# Designing an antibody Fv against the toxin ParE

The site on the toxin ParE from Termititenax aidoneus poses a mixed chemical problem. Its helices and strands place hydrophobic side chains among acidic and basic ones, so a binder must cover nonpolar surface while leaving nearby charges either paired or exposed to water.

Target sequence: MPADIYRLRIMPQAAEDLDNIFAYISNNLHNPQAAGQLMADIEAAFMTLKNIPYAYPSCSNEYLQKKNYRKLIIKNYMAFYIIQEETKSTLVMRVLYSRRDYEQLL

Starting Fv: VH: QVQLQESGPGLVKPSQTLSLTCTVSGGSLFGRWYDWSWIRQPPGKGLEWIGVIDFFRDTTYSPSLKSRVSISWDTSKNQFSLKLSSVTPADTAVYYCAREENDENGTTIEYWGQGTMVTVSS VL: QSALTQPPSVSGTPGQSVTISCAGANNDNVDFNEISWYQQLPGTAPKLMIYKDSERPSGIPDRFSGSKSGNTASLTISGLQAEDEADYYCASSDDDDRIVFGTGTKLTVL

All structures and binding outcomes here are computed predictions, and none has been measured. The prefixes H: and L: mark the binder's heavy and light chains, and unprefixed residues belong to the target. Numbering is sequential along each chain and follows no antibody scheme.

In the starting design, H:Trp33 lies against Leu18, Met39, Ile42, Glu43 and Phe46, while H:Phe55 and H:Phe56 extend the nonpolar contact to Leu8, Ile10 and Met47. CDR-H3 and CDR-L3 meet the strand bearing Arg7 and Arg9. Each new design is built on the best design so far and compared with it, and only improvements are carried forward.

## The Arg9 strand and the helical face

Tryptophan in place of H:Asn102 makes predicted binding weaker. The asparagine forms a hydrogen bond to Arg9, whereas the variant cannot be placed reliably, leaving no new contacts to explain the loss.

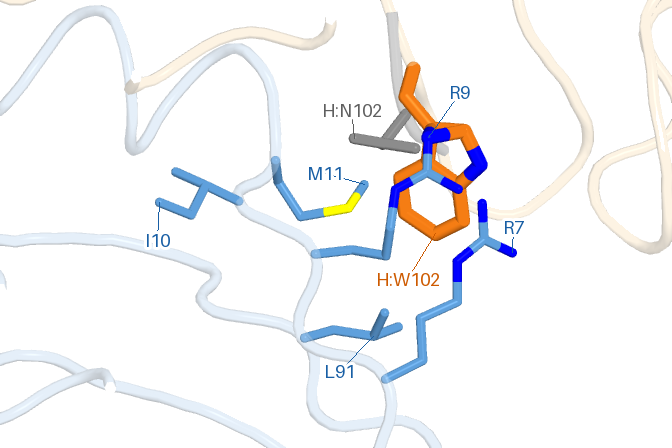
Tryptophan in place of H:Asn102 near Arg9, Ile10 and Met11, with the old side chain gray, the new one orange and target residues blue. Only one of the repeated predictions is pictured each time, with dashes for its possible hydrogen bonds; the discussion ignores those that don't recur across predictions.

With tyrosine in place of H:Leu29 and glutamate in place of L:Asp96, the binder is predicted to bind the target more readily. The leucine only grazes Asp19, but the tyrosine rests against Phe22. Neither acid at L:96 holds a lasting contact, and H:Thr107 loses its hydrogen bond to Arg9. The aromatic pairing is a plausible source of the gain, although the edits are not tested separately. Both are carried forward.

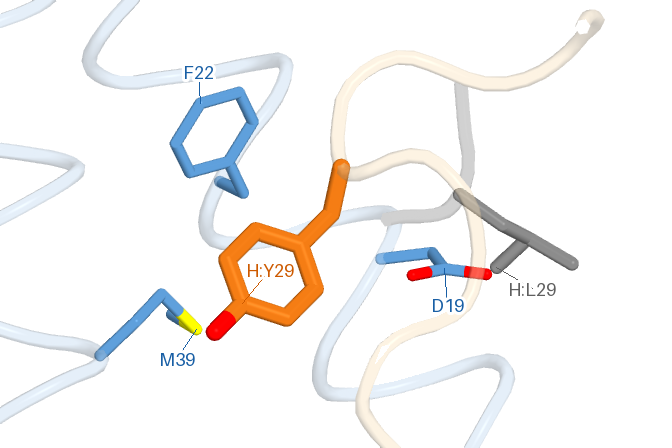
Tyrosine in place of H:Leu29 near Asp19, Phe22 and Met39, with the old binder laid onto the new pose.

For the variant with isoleucine in place of H:Trp33, methionine in place of H:Asn102 and tryptophan in place of L:Asp97, the computed strength of binding shrinks sharply. The edits remove a broad ring from the hydrophobic patch, an amide lying loosely along the Arg9 strand, and a salt bridge to Arg7. Losing the ring or the charge could be costly, but the new pose is too uncertain to interpret, and no single edit can be blamed.

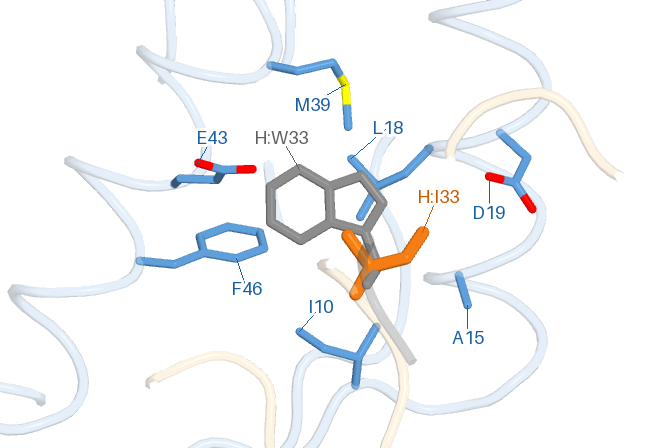
Isoleucine in place of H:Trp33 near Ile10, Leu18, Met39, Glu43 and Phe46.

Our model suggests that proline in place of H:Asp35 enhances recognition of the target. Neither residue keeps a contact with ParE, so direct interactions do not explain the gain. Proline restricts the backbone and may steady the loop carrying H:Trp33. The edit is kept.

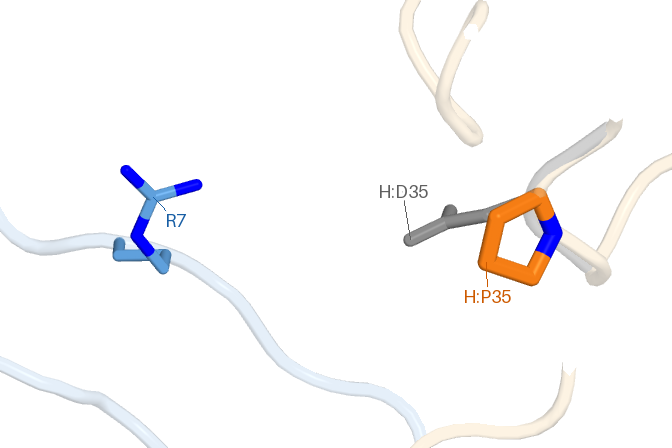
Proline in place of H:Asp35, shown with Arg7.

Methionine in place of H:Glu101, together with tryptophan in place of H:Gly106, makes modelled binding much weaker. The methionine gives up the glutamate's contact with Pro12, and the tryptophan leans on Arg9 where glycine makes a backbone hydrogen bond. H:Phe30 gains contact with Asp19 and Met39, and H:Asn102 bonds to the Ile10 backbone, but H:Trp33 loses Ala15, Met39 and Ile42. These CDR-H3 edits thus appear to disturb the fit of CDR-H1 as well.

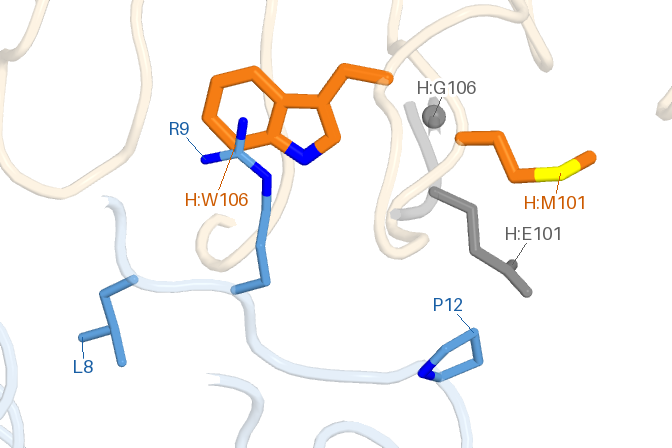
Tryptophan in place of H:Gly106 and methionine in place of H:Glu101 near Leu8, Arg9 and Pro12.

Given isoleucine in place of H:Tyr29, serine in place of H:Phe30 and aspartate in place of L:Glu96, the binder is expected to bind less readily. The isoleucine touches Asp19 as well as Phe22. The serine, replacing a disengaged ring, meets Ala15 and hydrogen-bonds to Asp19. At L:96, a salt bridge to Arg7 replaces a backbone hydrogen bond, and H:Glu104 gains a backbone bond to Gln84. However, H:Trp33 again loses Ala15, Met39 and Ile42, which suggests that the added polar contacts do not repay poorer burial of its ring.

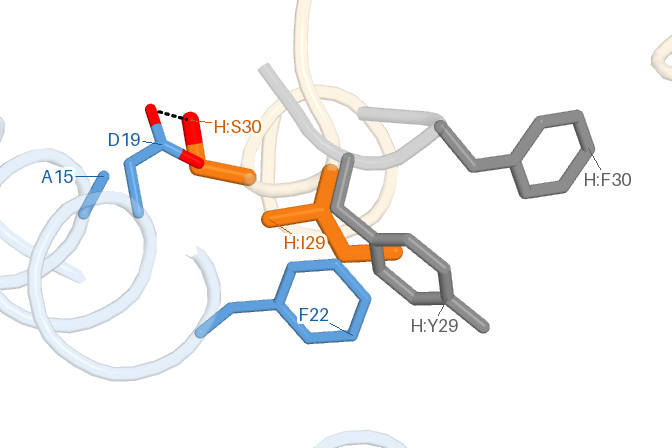
Isoleucine in place of H:Tyr29 and serine in place of H:Phe30 near Ala15, Asp19 and Phe22.

## The surface around Leu8 and Ile10

For the variant with tyrosine in place of H:Asn102, the predicted strength of binding grows. By this stage the asparagine only skims the stretch from Arg9 to Pro12, whereas the tyrosine settles against Arg9 and Ile10. Its flat ring probably suits both the long arginine side chain and the adjacent nonpolar surface. The tyrosine is carried forward.

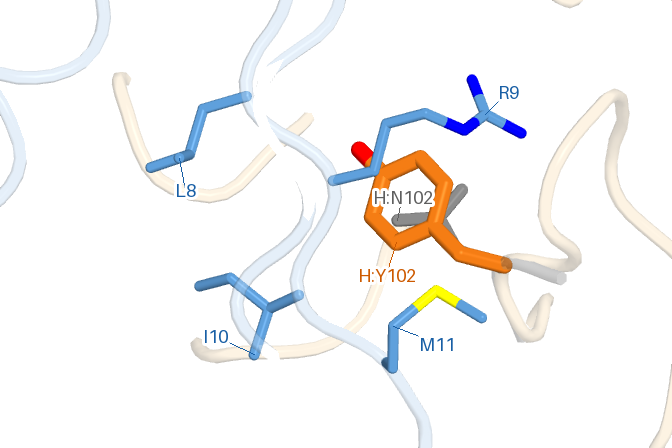
Tyrosine in place of H:Asn102 near Leu8, Arg9, Ile10 and Met11.

Our model suggests that tyrosine in place of H:Phe56, combined with tryptophan in place of H:Tyr102, hinders recognition of the target. H:Tyr56 preserves the contacts with Leu8, Phe46, Met47 and Lys50 and adds a hydrogen bond to the Glu43 backbone. H:Trp102 holds Arg9 but loses Ile10, a loss that may outweigh the new bond.

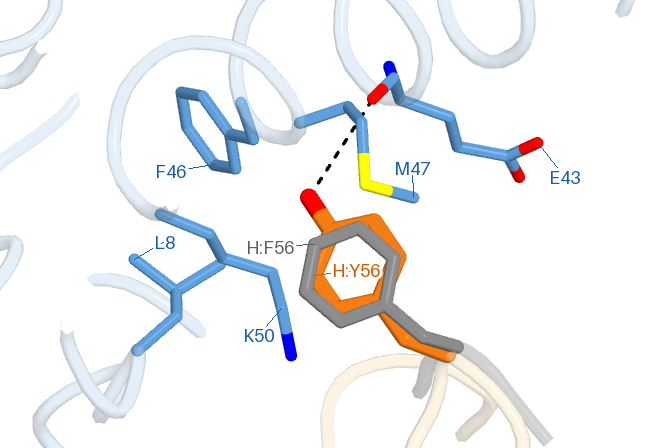
Tyrosine in place of H:Phe56 near Leu8, Glu43, Phe46, Met47 and Lys50.

Tryptophan in place of H:Tyr102, on its own, makes computed binding weaker. The larger ring again contacts Arg9 without Ile10, so shape seems to matter more here than aromatic area. This edit could account for the preceding result, and the effect of tyrosine at H:56 remains unresolved.

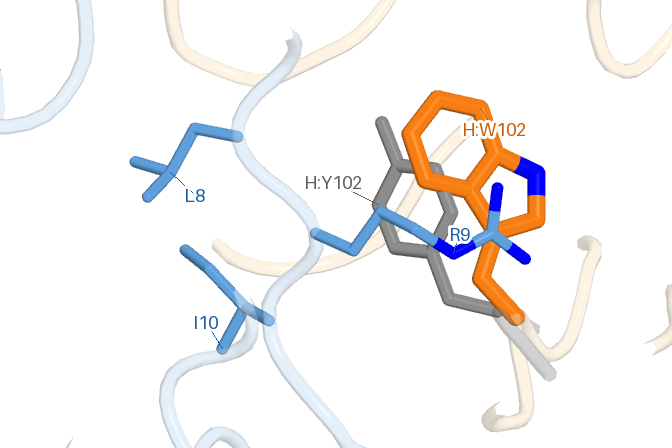
Tryptophan in place of H:Tyr102 near Leu8, Arg9 and Ile10.

## The edges at Thr87 and Phe22

With aspartate in place of H:Thr107 and tyrosine in place of L:Asp95, the binder is predicted to bind far less readily. The new aspartate turns a marginal contact with Arg9 into a salt bridge, and the tyrosine reaches Thr87 while retaining the backbone hydrogen bond to Arg7. Meanwhile, H:Tyr102 loses Ile10. That may contribute, but the contacts do not fully explain so large a drop.

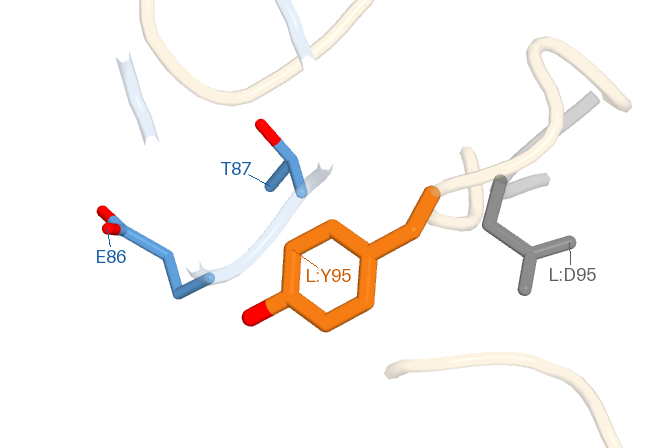
Tyrosine in place of L:Asp95 near Glu86 and Thr87.

For the variant with glycine in place of H:Ser28, the modelled strength of binding persists at about the same level. The serine touches Phe22 and the glycine merely brushes Asp19, implying that the serine's contact is worth little. The serine stays.

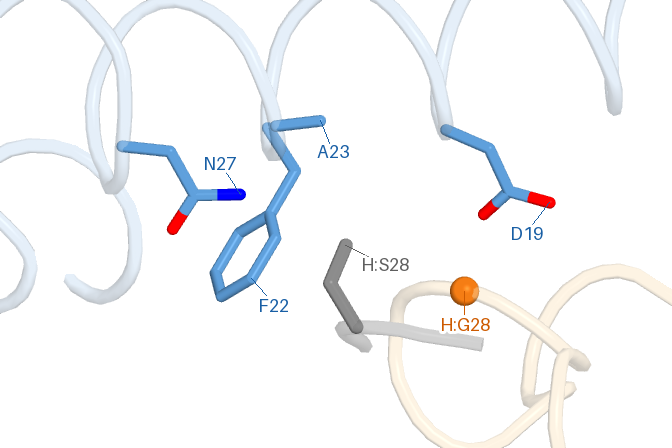
Glycine in place of H:Ser28 near Asp19, Phe22, Ala23 and Asn27.

Our model suggests that asparagine in place of H:Asp103, tyrosine in place of H:Asn105 and proline in place of L:Asp95 together enhance recognition of the target. H:103 keeps its backbone hydrogen bond to Arg9. H:Tyr105 lies against Gln84 and Thr87 and hydrogen-bonds to Glu86, where the asparagine scarcely reaches the target. At L:95, the backbone bond moves from Arg7 to Arg9, and the proline meets Thr87. In addition, H:Glu104 gains a backbone bond to Gln84, and L:Phe32 engages Glu86 and Thr87. Wider coverage of this target loop probably explains the gain, which belongs to the edits as a group. All three are kept.

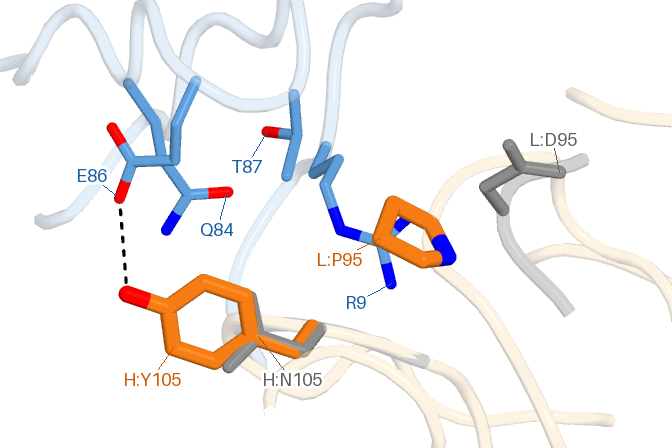
Tyrosine in place of H:Asn105 and proline in place of L:Asp95 near Arg9, Gln84, Glu86 and Thr87.

Tyrosine in place of H:Ser28, glutamate in place of H:Tyr102 and leucine in place of H:Tyr105 make predicted binding weaker. H:Tyr28 gains Phe22 and L:Asp97 settles against Arg7, while H:Glu102 trades the Ile10 contact for a salt bridge with Arg9. The leucine, which has no hydroxyl, gives up Gln84, Glu86 and Thr87 and only grazes Arg9. L:Phe32 also leaves that loop, and H:Trp33 loses Ala15. The lost surface plausibly outweighs the gains, though each edit's share is unknown.

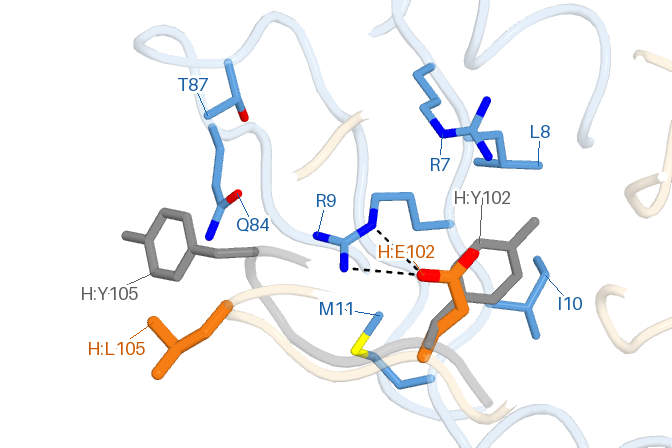
Glutamate in place of H:Tyr102 and leucine in place of H:Tyr105 near Arg9, Ile10, Gln84 and Thr87.

With glycine in place of H:Ser28, now in the updated background, the binder is expected to bind much as before. Both residues make only glancing contact with Asp19, consistent with a peripheral position. The edit is not adopted.

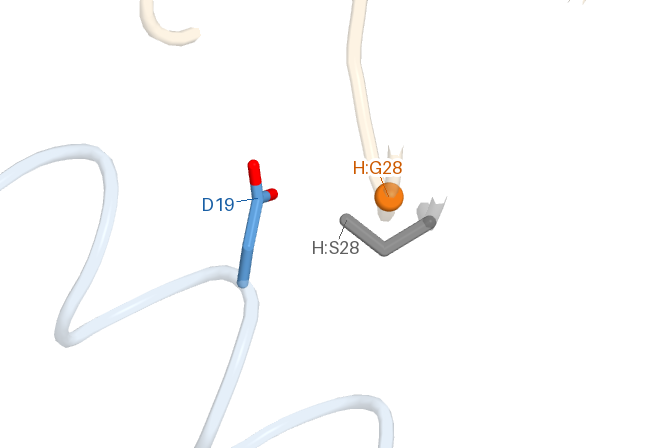
Glycine in place of H:Ser28 near Asp19.

For the variant with methionine in place of L:Phe32, the computed strength of binding is about unchanged. The ring's contacts with Glu86 and Thr87 disappear with nothing steady to replace them, so they seem to contribute little. The best design so far retains phenylalanine.

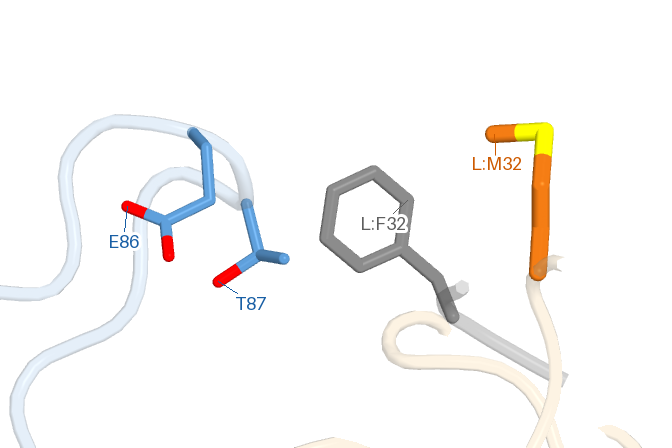
Methionine in place of L:Phe32 near Glu86 and Thr87.

## CDR-H3 at Arg9 and Ile10

Our model suggests that isoleucine in place of H:Tyr102 hinders recognition of the target. The branched side chain keeps Arg9 but loses Ile10, and the backbone hydrogen bond of H:Glu104 shifts from Gln84 to Arg9. Hydrophobicity alone appears insufficient, since isoleucine, like tryptophan and glutamate, fails to span both strand residues.

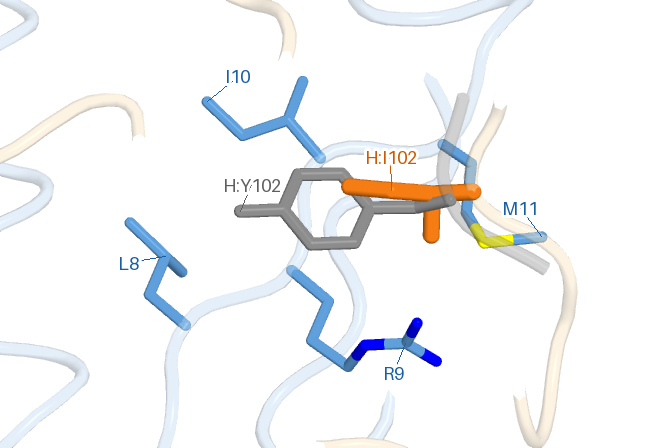
Isoleucine in place of H:Tyr102 near Leu8, Arg9, Ile10 and Met11.

## The whole interface

The best design overall carries H:Tyr29, H:Pro35, H:Tyr102, H:Asn103, H:Tyr105, L:Pro95 and L:Glu96. It is predicted to bind far better than the starting Fv, and its interface is modelled with confidence.

Final Fv: VH: QVQLQESGPGLVKPSQTLSLTCTVSGGSYFGRWYPWSWIRQPPGKGLEWIGVIDFFRDTTYSPSLKSRVSISWDTSKNQFSLKLSSVTPADTAVYYCAREEYNEYGTTIEYWGQGTMVTVSS VL: QSALTQPPSVSGTPGQSVTISCAGANNDNVDFNEISWYQQLPGTAPKLMIYKDSERPSGIPDRFSGSKSGNTASLTISGLQAEDEADYYCASSDPEDRIVFGTGTKLTVL

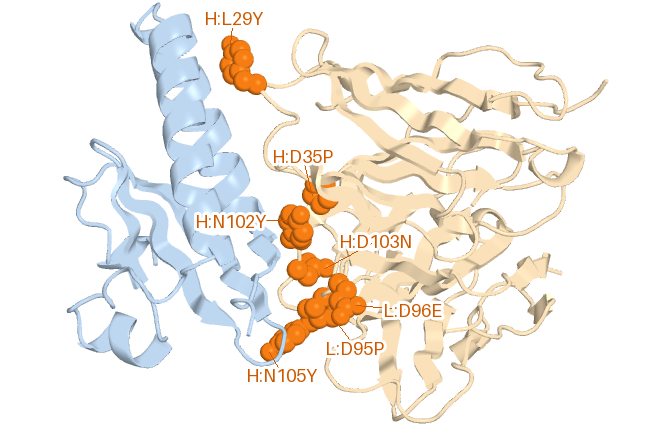
The final complex, with the target pale blue, the binder pale orange and side chains that differ from the start as orange spheres.

The predictions favor an aromatic core, with H:Trp33 seated among Ala15, Leu18, Met39, Ile42 and Phe46, and H:Phe55 and H:Phe56 covering the surface toward Leu8. Complementary charges border it: H:Arg32 pairs with Glu43, H:Asp58 with Lys50, and L:Asp97 with Arg7 and Arg9. These roles rest mainly on modelled contacts. Single edits give firmer support for tyrosine at H:102, spanning Arg9 and Ile10, and for proline at H:35. Combined edits support tyrosine at H:29 against Phe22, and tyrosine at H:105 with proline at L:95 against the Thr87 loop, while the backbones of H:Asn103 and H:Gly106 hold Arg9.

H:28 tolerates glycine and L:32 tolerates methionine. The predictions disfavor tryptophan or isoleucine at H:102, and combinations that unseat H:Trp33 or draw H:Tyr102 away from Ile10, even when they add hydrogen bonds or salt bridges.